User: The target is an Smr domain-containing protein from Suillus placidus, possibly just one domain of it: MPVAIGSHERPATRAPEVPVAHVVIDPHEDPKSLRLKATQEGDRMGKCFKERNEAKARNEQQRAKELTHRGEAHRVNMMLLDKEASAKIFQENNQDRRNEVDLHGLYVSEARSYFDISVQGARDRKESSLRVIVGKT

The starting binder is an antibody Fv: VH: QVQLVQSGSELKKPGASVRISCKASGYTFTLYAINWVRQAPGQGLEWMGWILTSAGVTTYAQAFTGRFVFSLDTSVNTAYLQINSLEAGDTAVYYCARENPLLGHALDYWGQGTLVTVSS VL: QSALTQPPSASGSPGQSVTISCTGTSSDVGGYRLVSWYQQHPGSAPKLIIYEVSRRPSGVPDRFSGSKSGNTASLTVSGLQAEDEADYYCSSYLTVFKFVFGGGTKLTVL

Computed backbone of the complex, before any changes:
Amino acid sequence: MPVAIGSHERPATRAPEVPVAHVVIDPHEDPKSLRLKATQEGDRMGKCFKERNEAKARNEQQRAKELTHRGEAHRVNMMLLDKEASAKIFQENNQDRRNEVDLHGLYVSEARSYFDISVQGARDRKESSLRVIVGKT
Amino acid sequence: QVQLVQSGSELKKPGASVRISCKASGYTFTLYAINWVRQAPGQGLEWMGWILTSAGVTTYAQAFTGRFVFSLDTSVNTAYLQINSLEAGDTAVYYCARENPLLGHALDYWGQGTLVTVSS
Amino acid sequence: QSALTQPPSASGSPGQSVTISCTGTSSDVGGYRLVSWYQQHPGSAPKLIIYEVSRRPSGVPDRFSGSKSGNTASLTVSGLQAEDEADYYCSSYLTVFKFVFGGGTKLTVL
């Protein structure tokens, strides 16, 4: 899911450049709104990559490269929006928990990452047990 | 144990480029973002941005959207900061730091810092 | 980009308590925002001493404590010791695009 890169145009360069993601995020925006925005970026990414494949089939190499770049920008936007959403969801669910981590509301890949970090943290604090809450809706 | 070991100090002329490495050990590298922090001589800490080590996605603070490039080599658990078109004002110590999402995204482990000096 | 406001210096005698403030707004320090504190001795990298307003990482003495009221976070160093002489920075994570540090406070042990 690309991050929205503003409509500014990049000057020509001789070297490969790492895409610069720029998504405007309201610090008070709720996770549901962030997830919706991430899904919209994913849809735009998918459209770009579909058009890229069509351009490749027509041997339109410059257009295919442009569409690849646009699709990747949308992918980065989506990933940043999802990272913000997951951070807020995790914070809301775990404000004052002891020996427990609540992963509900996270996507599977996000929950796996938080779980792995939680297990490492519990081990670092000594071999206490850790309760894990998953999968409620 | 968690360590972040940075490359040695650099002395450069204006207009040159520099690449600072930050090698992580003692933890699963792809679970934690790497943040970069600048400290000019006699000044405070300035957040430059981060790179998500699982995907190579970057975010730069507004002042650092240009000549500063974050990258990774996950095969050697290493993050990089490249500074292009060096200016005298880039003279500073540059730190890499691990961001821990379970600690409110605090920077729980830091590299020792790399001094970059830019002089004519 | 906004910076968090800290006093440029603070001092105390051995055994006393010193409190360092970190003032921001409802957007960066107030509300549910999670403030962290870092200690930096001369020539060394910063070290995390407080996270999530008031929690200590393993190995940080309990004479370091943190609190928050309104838009101001506070770091208190009780039982002041000579080795506490250092620079102290607060920070707040706001969004994926915005992590801010305070300007720093030089703590002198008299």

Where does it sit?

Reply: Mainly across helical stretches around target Val76 to Gln91 and Ser113 to Gln120, and the loop bearing Ile25 and Pro27. All structures and outcomes here are computational predictions, not assay results. HC and LC mark the binder's heavy and light chains, each numbered sequentially; residues without a chain label are the target's.

User: What about HC Leu102Pro/LC Thr95Val? The leucine rests against Phe90, Tyr114, Ile117 and Ser118, the threonine against Ile25, Pro27 and Glu84.

Reply: This candidate underperforms badly in silico, so the starting design remains the incumbent. No reliable pose emerges to show which replacement matters.

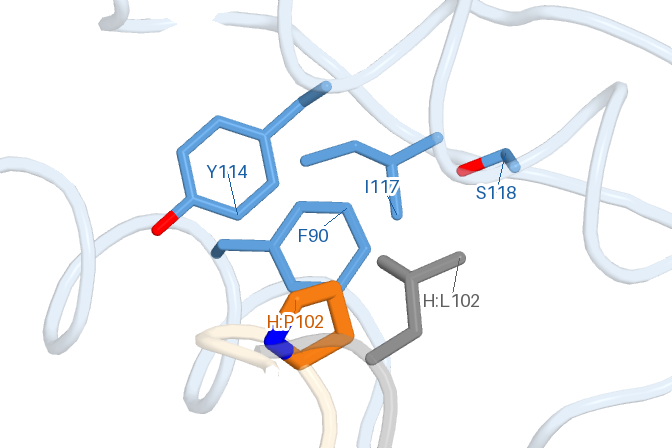
HC Leu102Pro beside Phe90, Tyr114 and Ile117, with the old side chain gray, the new one orange and target residues blue. Only one of the repeated predictions is pictured each time, with dashes for its possible hydrogen bonds; the text follows the consensus of the predictions, so the two can differ.

User: And HC Thr59Met/Leu102Tyr? The threonine only grazes Leu80, while the leucine occupies that patch around Phe90.

Reply: The calculation disfavors it. The methionine finds no steady partner, and the tyrosine keeps the patch except for Tyr114. Hydrogen bonds from LC Tyr32 to Gln91 and LC Arg33 to Pro27 also disappear. The ring may fit awkwardly, though its effect is not isolated.

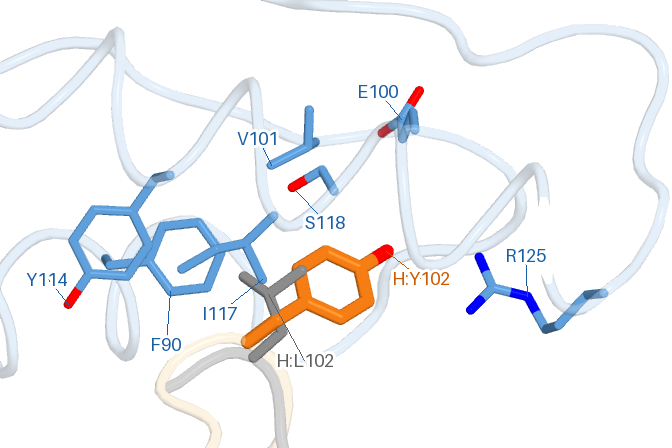
HC Leu102Tyr with Phe90, Tyr114, Ile117 and Ser118.

User: How does HC Ala55Ile/LC Ser26Leu fare? The alanine contacts Met79, and the serine brushes His28.

Reply: It underperforms in silico. Both larger side chains keep the same partners, while the pose shifts and HC Leu52 meets Lys83. The contacts do not explain the decline.

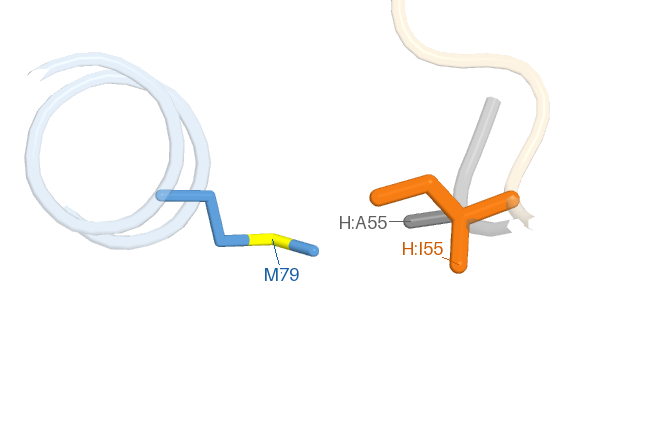
HC Ala55Ile next to Met79.

User: HC Gly26 and Tyr27 both sit at the fringe of Gln120. What happens with HC Gly26Leu/Tyr27Leu?

Reply: It is strongly disfavored, with no dependable pose. Since these residues hardly reach the target, glycine's flexibility or tyrosine's ring may instead support the shape of their loop.

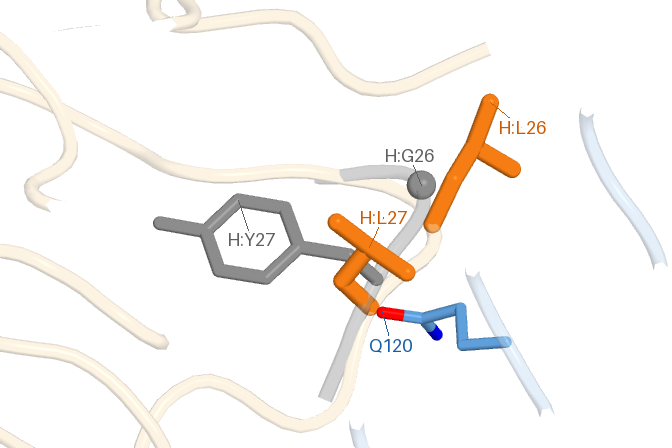
HC Gly26Leu/Tyr27Leu near Gln120.

User: Consider LC Leu94Tyr/Thr95Trp. The leucine skims Glu84, and the threonine meets Ile25, Pro27 and Glu84.

Reply: The pair underperforms the incumbent in silico. The tyrosine makes no lasting contact, and the tryptophan retains Ile25 and Pro27 but leaves Glu84. The pose moves, perhaps to accommodate the neighboring rings together.

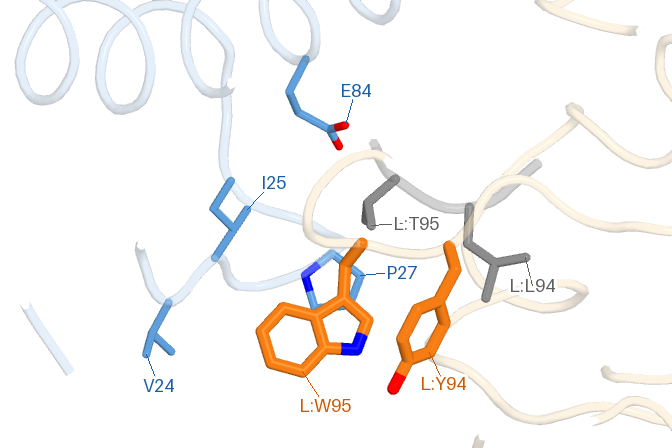
LC Leu94Tyr/Thr95Trp with Ile25, Pro27 and Glu84.

User: What of HC Tyr27Asn/Arg98Gly? The tyrosine grazes Gln120, and the arginine has no steady target partner.

Reply: The calculation disfavors this candidate and cannot place it confidently. Both residues lie near the bases of binding loops, so lost internal support is a plausible cause.

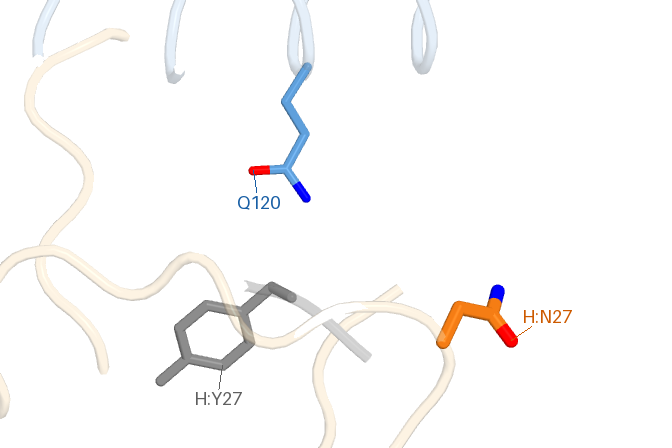
HC Tyr27Asn near Gln120, laid onto the incumbent's pose.

User: And LC Arg55Tyr/Val96Phe? The arginine lies near the like charge of Arg98. The valine nestles against Leu80, Lys83 and Glu84, its backbone hydrogen-bonding to Glu84.

Reply: It underperforms by a wide margin in silico, and its pose is uncertain. Phenylalanine might crowd the helix, outweighing any relief from repulsion, but either replacement could be responsible.

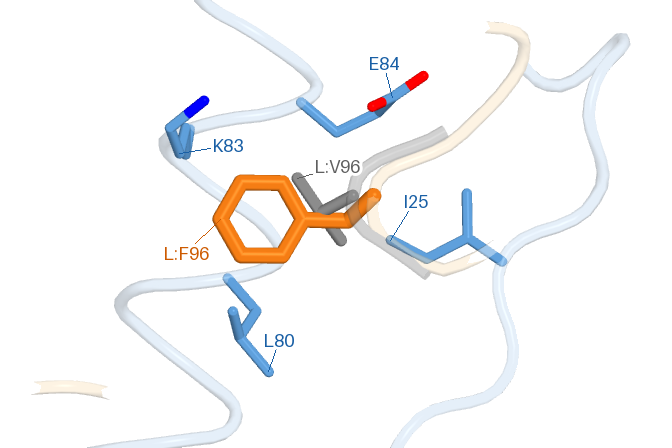
LC Val96Phe with Leu80, Lys83 and Glu84.

User: How about HC Thr59Ala/LC Arg55Pro? The threonine just reaches Leu80, and the arginine again neighbors Arg98.

Reply: The calculation heavily disfavors it, yielding no trustworthy pose. Proline may distort the loop. Neither candidate that removes this apparent charge conflict benefits, though both carry another replacement.

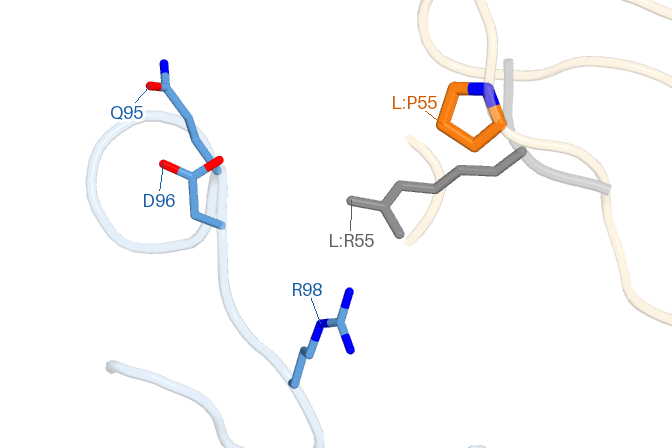
LC Arg55Pro near Gln95, Asp96 and Arg98.

User: What about LC Glu52Trp/Thr95Val? The glutamate has no consistent contact, and the threonine touches Ile25, Pro27 and Glu84.

Reply: This candidate outperforms in silico and becomes the incumbent, carrying both replacements forward. The tryptophan lies against Phe90, Gln91 and Asn94, while the valine keeps the threonine's partners. In the shifted pose, LC Arg55 hydrogen-bonds to the Asn94 backbone and HC Leu52 meets Lys83. The broad ring plausibly helps by covering unused surface, though it is not tested alone.

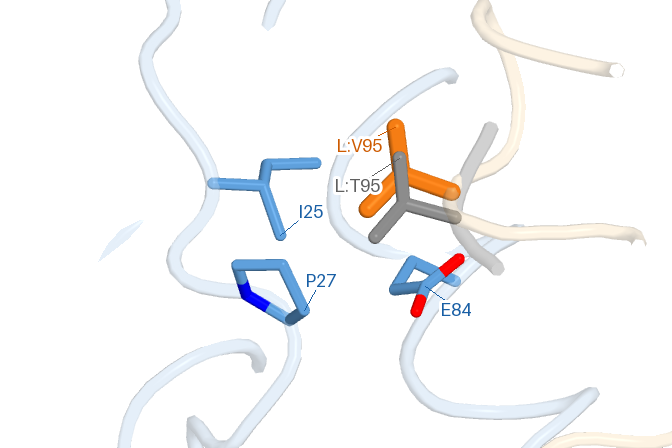
LC Thr95Val with Ile25, Pro27 and Glu84.

User: And LC Arg33Gln/Phe97Leu? In this incumbent, the arginine hydrogen-bonds to the Pro27 backbone and forms a salt bridge with Glu84, close to positive Lys88. The phenylalanine brushes Leu80.

Reply: It is disfavored by the calculation. The glutamine turns to Gln91, where LC Tyr32 loses its backbone hydrogen bond, and the leucine only skims Ala21 and Val23. Giving up the salt bridge may be part of the cost.

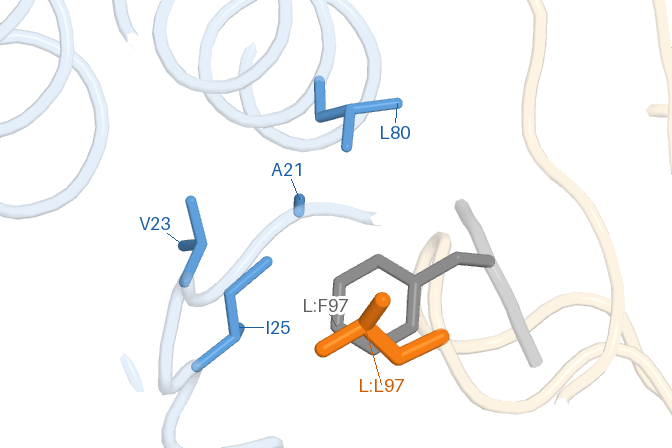
LC Phe97Leu with Ala21, Val23, Ile25 and Leu80.

User: What does HC Tyr32Phe/Leu102Tyr do? The tyrosine contacts Ile117, and the leucine Phe90, Tyr114, Ile117 and Ser118.

Reply: It underperforms sharply in silico, without a credible pose. A ring at HC 102 again accompanies a decline, suggesting limited room, but the lost hydroxyl at HC 32 could also matter.

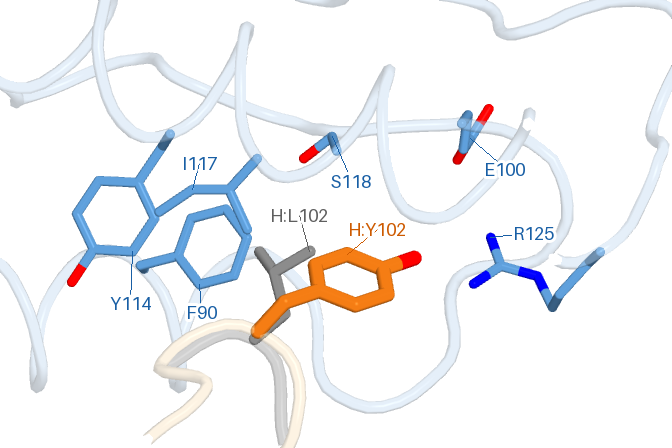
HC Leu102Tyr with Phe90, Tyr114, Ile117 and Ser118.

User: How about HC Leu31Lys/LC Arg33His? The leucine rests on Asp116 and Ile117, and the arginine engages Pro27 and Glu84, near Lys88.

Reply: The calculation strongly disfavors it. The lysine gains a salt bridge with Asp116 but leaves Ile117. The histidine gives up the arginine's partners for a backbone hydrogen bond to Gln91. An exposed charge pair, competing with water, may poorly repay those losses.

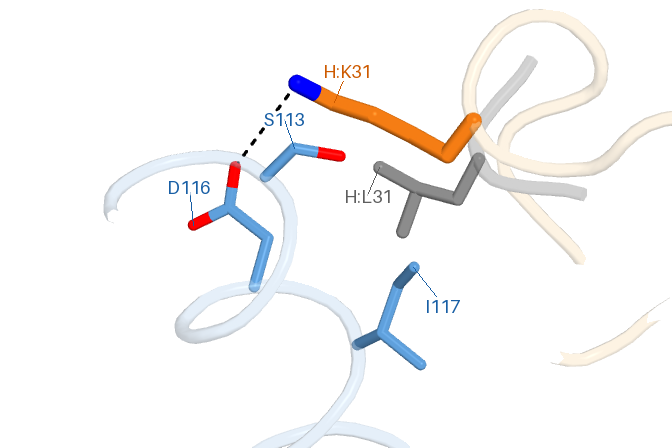
HC Leu31Lys with Ser113, Asp116 and Ile117.

User: And HC Tyr32Ser/Leu102Phe? Both original residues touch Ile117, the leucine also Phe90, Tyr114 and Ser118.

Reply: In silico it underperforms severely, and no pose is convincing. Serine may leave Ile117 uncovered, while phenylalanine may crowd the patch as tyrosine seems to.

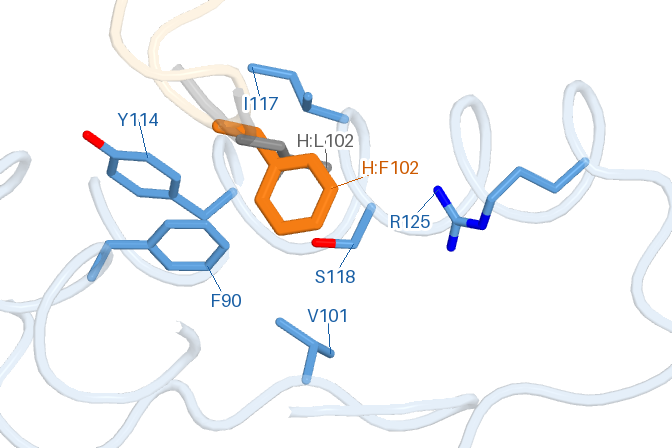
HC Leu102Phe with Phe90, Tyr114, Ile117 and Ser118.

User: What about HC Leu102Pro/LC Val95Tyr? The leucine still contacts Phe90, Tyr114, Ile117 and Ser118, and the valine Ile25, Pro27 and Glu84.

Reply: The calculation favors it, and both replacements enter the incumbent. The proline keeps Phe90, Tyr114 and Ile117, the tyrosine lies against Ile25 and Pro27, and HC Leu31 leaves Asp116. Proline may stiffen its loop while tyrosine covers nonpolar surface. The same proline fares badly in the first candidate, so its value seems to depend on context, perhaps LC Trp52 or Tyr95.

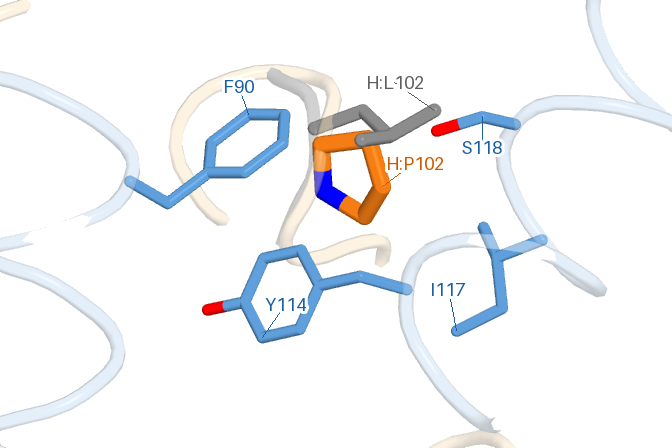
HC Leu102Pro with Phe90, Tyr114, Ile117 and Ser118.

User: Which design comes out best overall?

Reply: That incumbent, which differs from the start by HC Leu102Pro/LC Glu52Trp/LC Thr95Tyr. It far outperforms the starting design in silico and has a confidently predicted interface: VH: QVQLVQSGSELKKPGASVRISCKASGYTFTLYAINWVRQAPGQGLEWMGWILTSAGVTTYAQAFTGRFVFSLDTSVNTAYLQINSLEAGDTAVYYCARENPPLGHALDYWGQGTLVTVSS VL: QSALTQPPSASGSPGQSVTISCTGTSSDVGGYRLVSWYQQHPGSAPKLIIYWVSRRPSGVPDRFSGSKSGNTASLTVSGLQAEDEADYYCSSYLYVFKFVFGGGTKLTVL

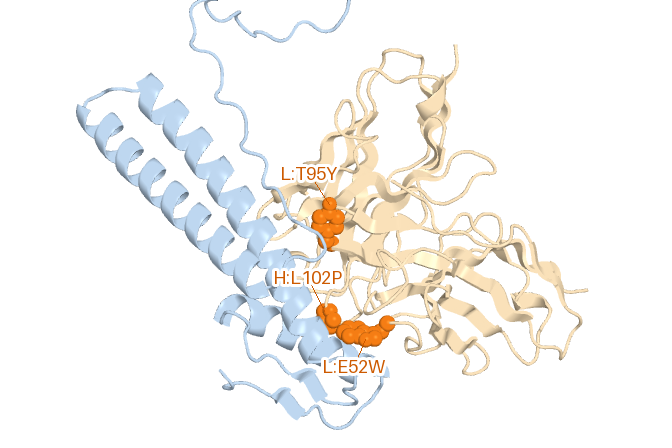
The whole final complex, target pale blue and binder pale orange, with side chains that differ from the start as orange spheres.

User: What does this target want from a binder?

Reply: The predictions favor compact nonpolar side chains at HC 101 and 102 against Tyr114, Ile117 and Phe90, flanked by HC Leu31 and Tyr32. They favor a broad aromatic at LC 52 over Phe90, Gln91 and Asn94, and tyrosine at LC 95 over Ile25 and Pro27, alongside LC Phe97.

Along the Lys83 helix, the favored design keeps nonpolar contacts from HC Trp50, Ala55 and Val57 and a small LC Val96. Polar anchors complete it: HC Glu99 pairs with Lys83, while LC Tyr93 and the LC Val96 backbone hydrogen-bond to Glu84.

The calculation disfavors candidates with rings at HC 102 or LC 96, lysine at HC 31, or replacements of HC Tyr27, HC Tyr32, LC Arg33 or LC Arg55. Because every replacement comes paired, these preferences describe combinations and remain inferences for any single position.